The starting design was a nanobody modeled against a SnoaL-like domain-containing protein from Actinomycetes, with its CDR loops and part of its framework resting on the target's loops, helices and strands.

Target sequence: MTTNETAVSTTSVTALYARQSHAIDNGDAAVWAGTFTPDGSFSSPTFGDPIVGTEALTRFAEGVYADLQAEGVRQRHWLNSVDVDTPASTARAYLMIVRVDAEGTPSLLRHVVITDDLAVTDTGELRVRARQVRRDP

Starting nanobody: QVQLQESGGGLVQPGGSLRLSCIASGRTRGIFVMGWFRQVPGKERTFVSGIYMKIDIAYYVNSVKGRFTISRDRAKNTVYLQMNSLKPEDTAVYYCAAQRSSEFEDYWGQGTQVTVSS

Numbering runs sequentially along each chain. The binder's Val33, Phe37, Phe47, Ala97 and Gln99 gathered around the target's Phe47, while CDR3 packed against target strands and formed salt bridges with target Arg110 and Arg135. All structures and binding effects here, however plausible, were computed rather than measured. Each trial was built from and compared with the reference, the best design up to that point.

The first trial modeled alanine 97 to tyrosine, which appeared to impair binding. The binder's Ala97, in CDR3, had packed against target Phe47, whereas the variant could not be placed reliably. There was probably too little room for a ring.

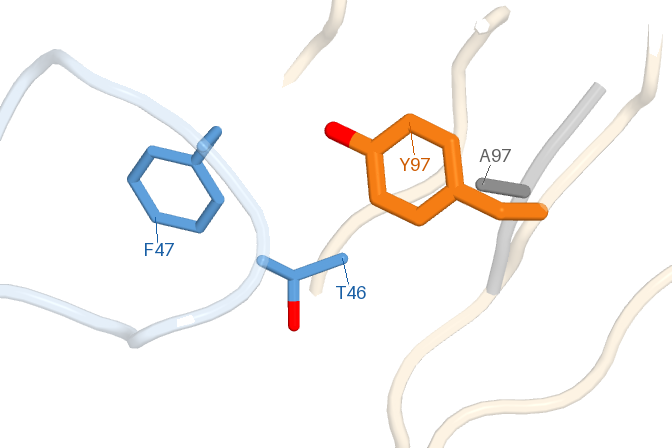
Alanine 97 to tyrosine near target Thr46 and Phe47, with the old side chain gray, the new one orange and target residues blue. Dashes in these pictures mark polar contacts in a single prediction; only those that persist from model to model count as bonds in the text.

Glutamine 99 to glutamate with glutamate 105 to tryptophan was predicted to be neutral. The binder's residue 99 traded packing on target Phe47 for Pro45, a hydrogen bond to Ser44 and a salt bridge with Arg135. Its Trp105 only packed against target Arg110, giving up a salt bridge, and its Asp106 lost a hydrogen bond to target Thr46. Gains and losses may have canceled.

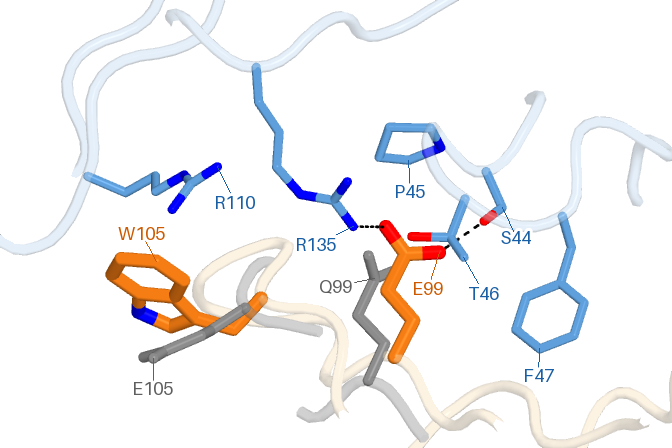
Glutamine 99 to glutamate and glutamate 105 to tryptophan, with target Ser44, Arg110 and Arg135.

The variant with glutamate 105 to aspartate was computed to bind about as well as the reference. The shorter acid scarcely reached target Arg110, suggesting that this salt bridge contributed little.

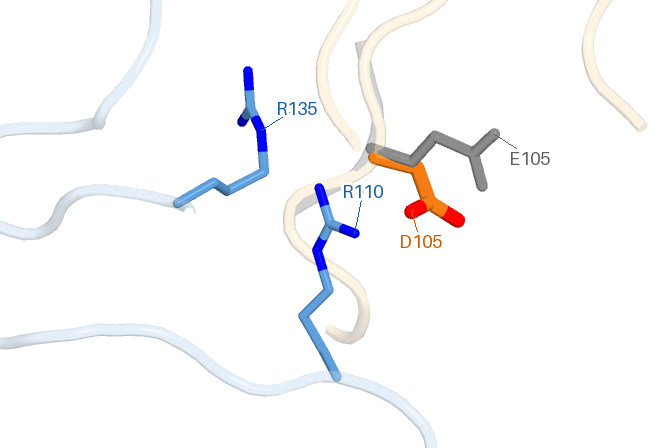
Glutamate 105 to aspartate near target Arg110 and Arg135.

Modeling phenylalanine 104 to tyrosine with aspartate 106 to tyrosine appeared to weaken binding. The binder's Phe104 had nestled against target Phe42, Ile97 and Arg110, while its Asp106 engaged target Thr46 and Arg135. No dependable pose emerged, so added bulk and lost charge were both possible causes.

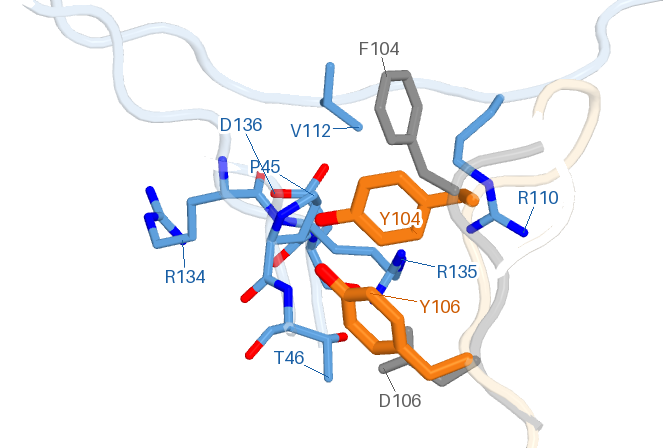
Tyrosines substituted at 104 and 106, laid onto the earlier pose near target Thr46, Arg110 and Arg135.

Glutamate 103 to asparagine gave a predicted better binder, which became the reference. Both CDR3 residues packed on target Leu109 and made a backbone hydrogen bond to Arg110, while the binder's Glu105 lost its salt bridge. These contacts did not explain the gain.

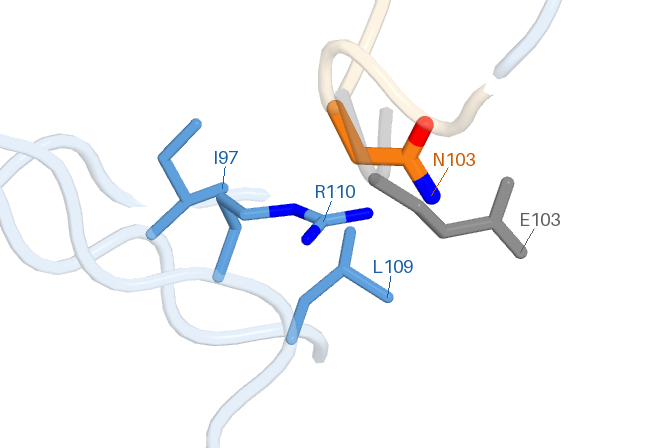
Glutamate 103 to asparagine beside target Ile97, Leu109 and Arg110.

A variant combining valine 33 to alanine and serine 102 to threonine was predicted to bind far more weakly. The binder's Ala33, in CDR1, still met target Phe47. Its residue 102 exchanged a hydrogen bond with target Asp67 for packing on Val64, and its Phe104 left target Pro45. Neither substitution could be singled out.

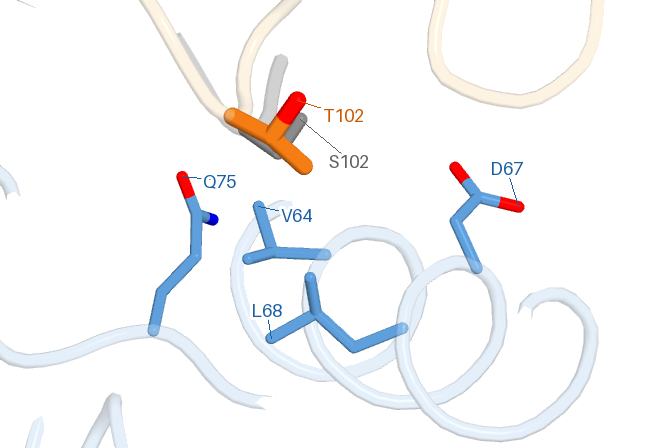
Serine 102 to threonine among target Val64, Asp67, Leu68 and Gln75.

The next trial modeled valine 33 to alanine, lysine 54 to tyrosine and aspartate 106 to alanine, and binding appeared to suffer. In CDR2, Tyr54 packed on target Gly63, which the lysine had only grazed. The binder's Ala106, however, could neither hydrogen-bond to target Thr46 nor pair with Arg135, and its Trp108 lost contact with Thr46, all plausible costs.

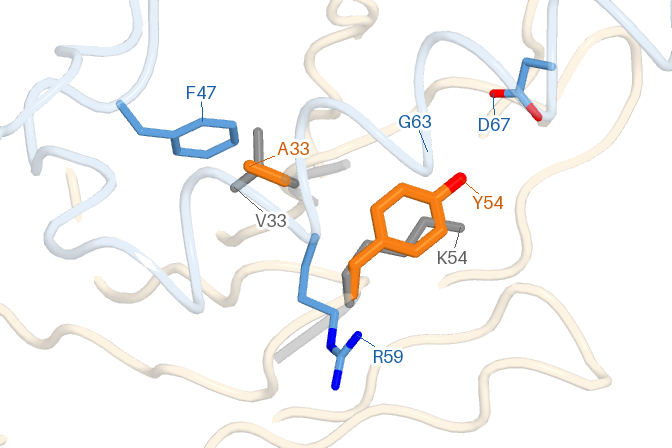
Lysine 54 to tyrosine and valine 33 to alanine, with target Phe47, Arg59, Gly63 and Asp67.

Valine 33 to alanine alone made a predicted worse binder. Contact with target Phe47 persisted, but alanine presumably covered the ring less fully. This cost may have contributed wherever the substitution appeared.

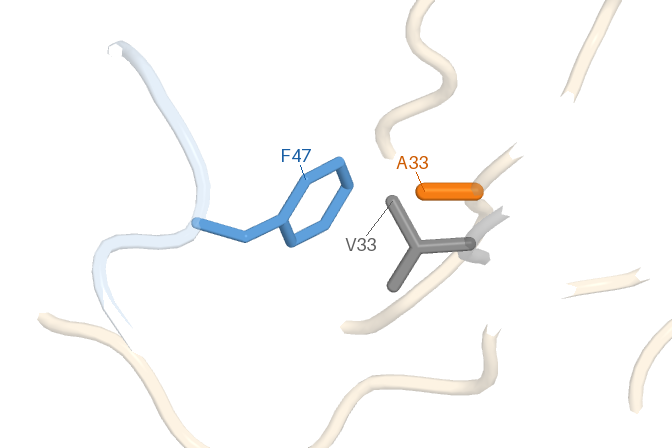
Valine 33 to alanine against target Phe47.

The serine 101 to valine variant was computed to be a much weaker binder. The binder's serine had packed against target Phe60, whereas valine merely brushed Val64. A branched side chain may not have fitted so close to the helix.

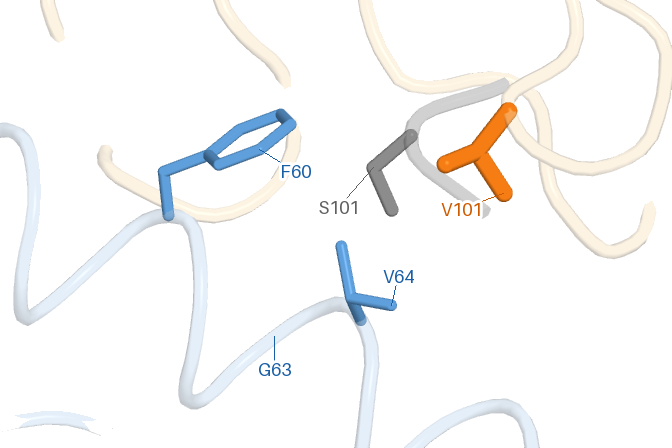
Serine 101 to valine near target Phe60, Gly63 and Val64.

Serine 102 to threonine with phenylalanine 104 to tyrosine appeared to impair binding in the model. The binder's Thr102 packed on target Gln75 but lost the serine's hydrogen bonds to Asp67 and Gln75. Its Tyr104 kept the phenylalanine's contacts and added target Ile97, though a hydroxyl may be unwelcome in that nonpolar pocket.

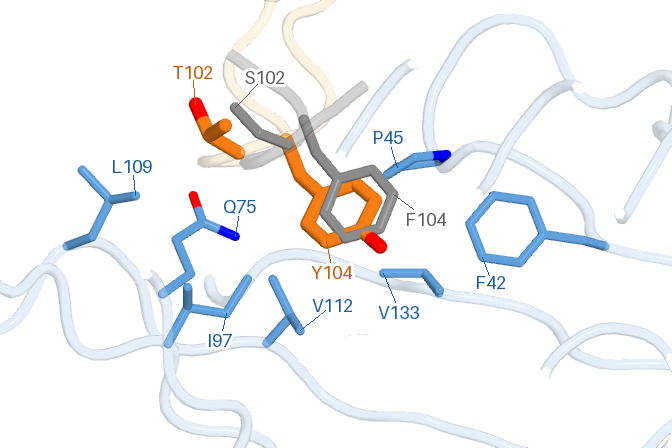
Phenylalanine 104 to tyrosine and serine 102 to threonine, with target Phe42, Gln75, Ile97 and Val133.

Serine 102 to leucine, asparagine 103 to tyrosine and aspartate 106 to leucine together gave a far worse predicted binder. The larger side chains found packing, including Leu102 on target Leu68 and Tyr103 on target Ile97. Yet binder positions 102 and 106 lost their hydrogen bonds, and 106 its salt bridge, which nonpolar bulk apparently could not replace.

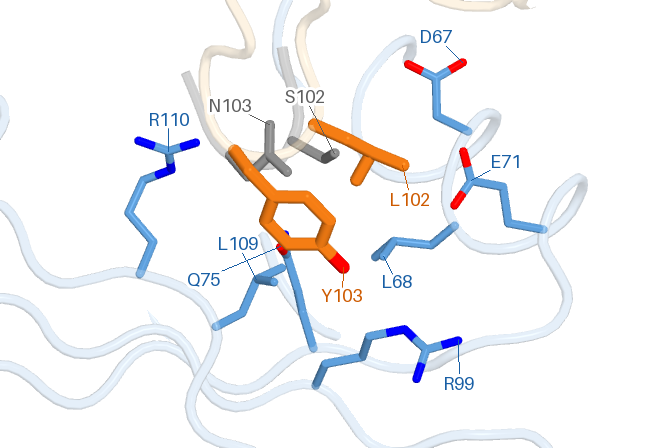
Asparagine 103 to tyrosine and serine 102 to leucine, with target Asp67, Leu68, Leu109 and Arg110.

The variant carrying glycine 30 to aspartate, valine 33 to alanine and glycine 35 to alanine was predicted to bind much more weakly. It had no reliable pose. The binder's Gly30 had lain near target Asp67, which might repel an aspartate, and its Gly35 near target Phe47, where space may be tight.

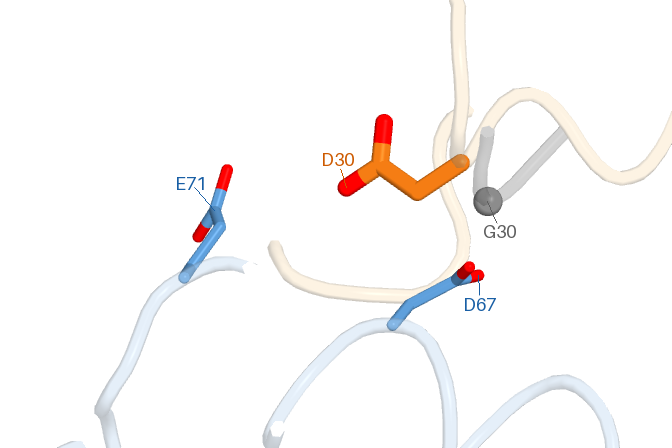
Glycine 30 to aspartate near target Asp67 and Glu71.

Modeling valine 33 to alanine with phenylalanine 104 to tyrosine appeared to reduce binding. The binder's Ala33 stayed on target Phe47, and its Tyr104 exchanged target Val112 for Ile97. Since the alanine was unfavorable alone, the tyrosine's own effect remained unclear.

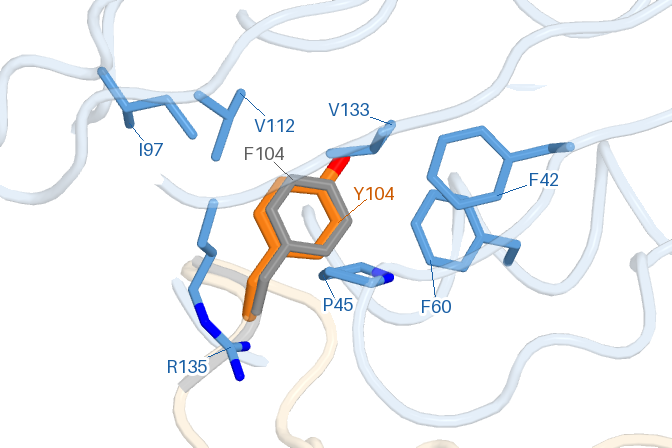
Phenylalanine 104 to tyrosine among target Phe42, Pro45, Ile97, Val112 and Val133.

Methionine 53 to leucine, lysine 54 to tyrosine and glutamate 105 to aspartate yielded a far better predicted binder, and all were carried into the new reference. The binder's residue 53 made no steady contact before or after. Its Tyr54 packed on target Phe60 and Gly63 and made a backbone hydrogen bond to Arg59, while its Asp105 restored the salt bridge with target Arg110. A flat ring should suit the helix surface at a glycine, but the tyrosine was never tested alone, and its earlier appearance had come with alanines at 33 and 106.

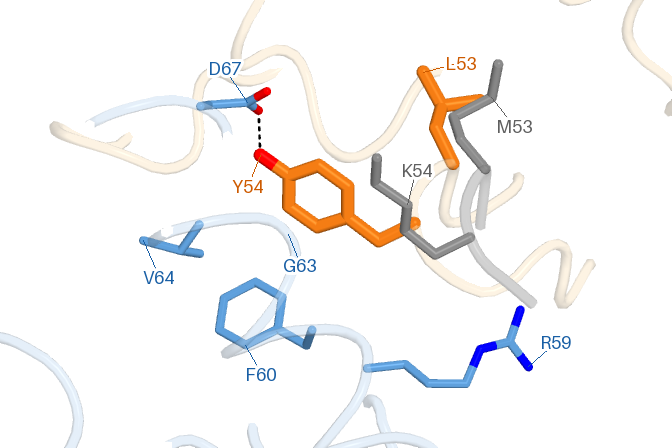
Lysine 54 to tyrosine and methionine 53 to leucine, with target Arg59, Phe60 and Gly63.

A variant with arginine 29 to lysine, glycine 30 to tyrosine and alanine 98 to isoleucine was computed to be the weaker binder. The binder's residues 29 and 98 remained marginal contacts. Its Tyr30 packed on target Asp67, Leu68 and Glu71 and hydrogen-bonded to Glu71, but its Arg27 lost a salt bridge to that glutamate, perhaps outweighing the gain.

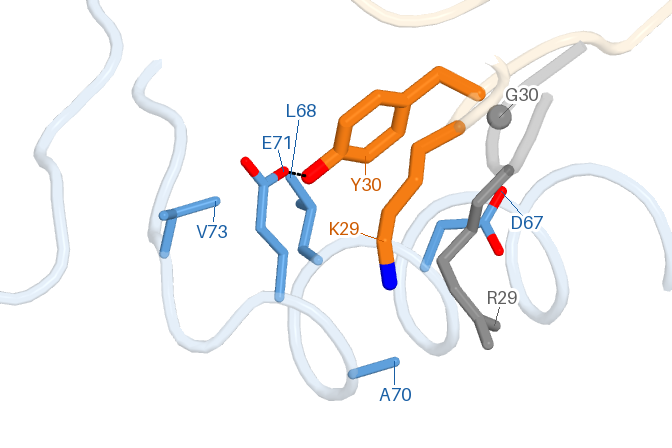
Glycine 30 to tyrosine and arginine 29 to lysine, with target Asp67, Leu68 and Glu71.

Tyrosine 54 to serine with phenylalanine 104 to lysine appeared in the model to impair binding severely. The variant could not be confidently positioned. It lacked the rings that had met target Phe60 and Phe42, and a lysine was probably ill suited to a nonpolar pocket bordered by arginines.

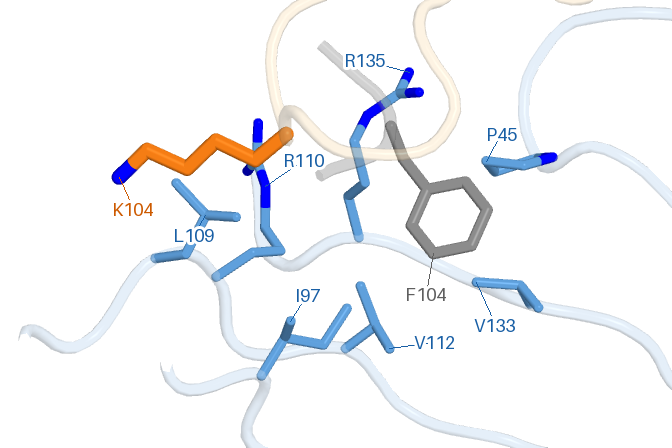
Phenylalanine 104 to lysine, laid onto the earlier pose near target Arg110, Val112, Val133 and Arg135.

Tyrosine 52 to proline, tyrosine 54 to phenylalanine and phenylalanine 104 to methionine made a far worse predicted binder. The binder's Pro52 gave up the tyrosine's hold on target Asp49, Pro50 and Ile51. Its Phe54 lost target Gly63 and the hydrogen bond to Arg59, and its Met104 kept packing only on target Phe42. Any of these losses could have mattered.

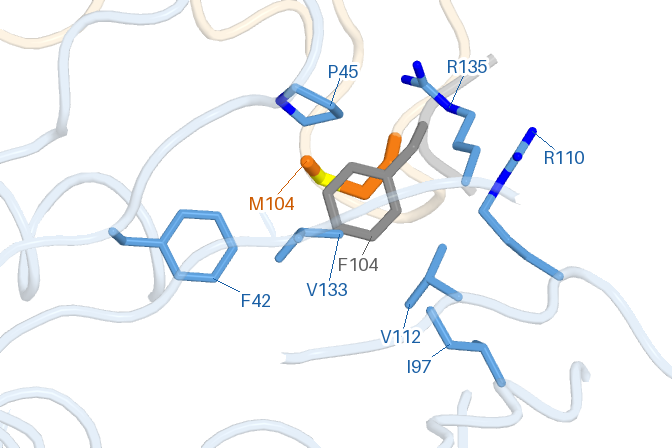
Phenylalanine 104 to methionine among target Phe42, Pro45, Val112 and Val133.

The variant with glutamine 99 to glutamate and serine 102 to threonine was predicted to bind more strongly, and became the reference. The binder's Glu99 kept a hydrogen bond to target Ser44, bonded to the backbone of Thr46 and Phe47, and gained a salt bridge with Arg135. Its Thr102 traded a backbone hydrogen bond to target Gln75 for packing on Val64, Asp67 and Leu68. The acid seemed well matched to those donors, but neither substitution was isolated, and both had appeared in combinations that brought no gain.

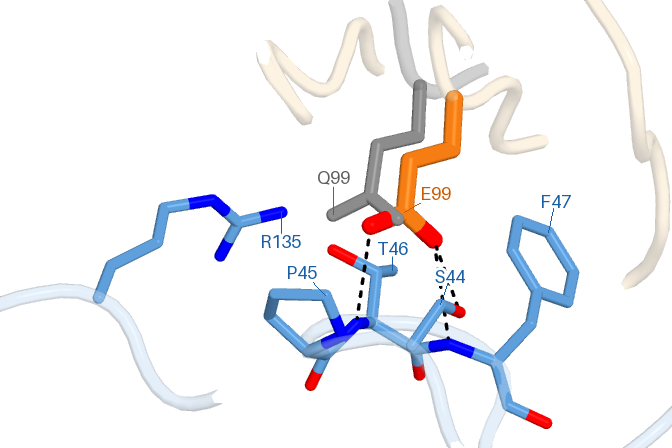
Glutamine 99 to glutamate beside target Ser44, Thr46, Phe47 and Arg135.

This design was the overall best, with a confidently modeled interface and far better predicted binding than the start. It carried Leu53, Tyr54, Glu99, Thr102, Asn103 and Asp105.

Final nanobody: QVQLQESGGGLVQPGGSLRLSCIASGRTRGIFVMGWFRQVPGKERTFVSGIYLYIDIAYYVNSVKGRFTISRDRAKNTVYLQMNSLKPEDTAVYYCAAERSTNFDDYWGQGTQVTVSS

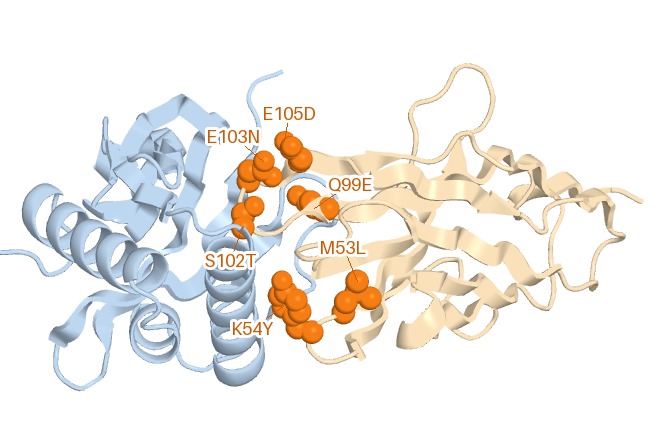
The final complex, with the target pale blue, the binder pale orange and side chains that differ from the start as orange spheres.

Against this target, the predictions favored a snug nonpolar surround for target Phe47, with valine at binder position 33 and little bulk at 97. They favored a small residue at 101 against target Phe60, and asparagine over glutamate at 103. Evidence from combined substitutions also pointed to tyrosines at binder positions 52 and 54 along the target's Ala56 to Gly63 helix, phenylalanine at 104 against target Phe42, Pro45 and Val133, and acids at 99 and 106 facing target Thr46 and Arg135. Serine and threonine both served at 102, depending on context, and either acid served at 105. The changes to avoid, by these predictions, were shrinking 33, enlarging 97 or 101, and combinations that removed the acid at 106 or replaced the phenylalanine at 104, even when they added contacts.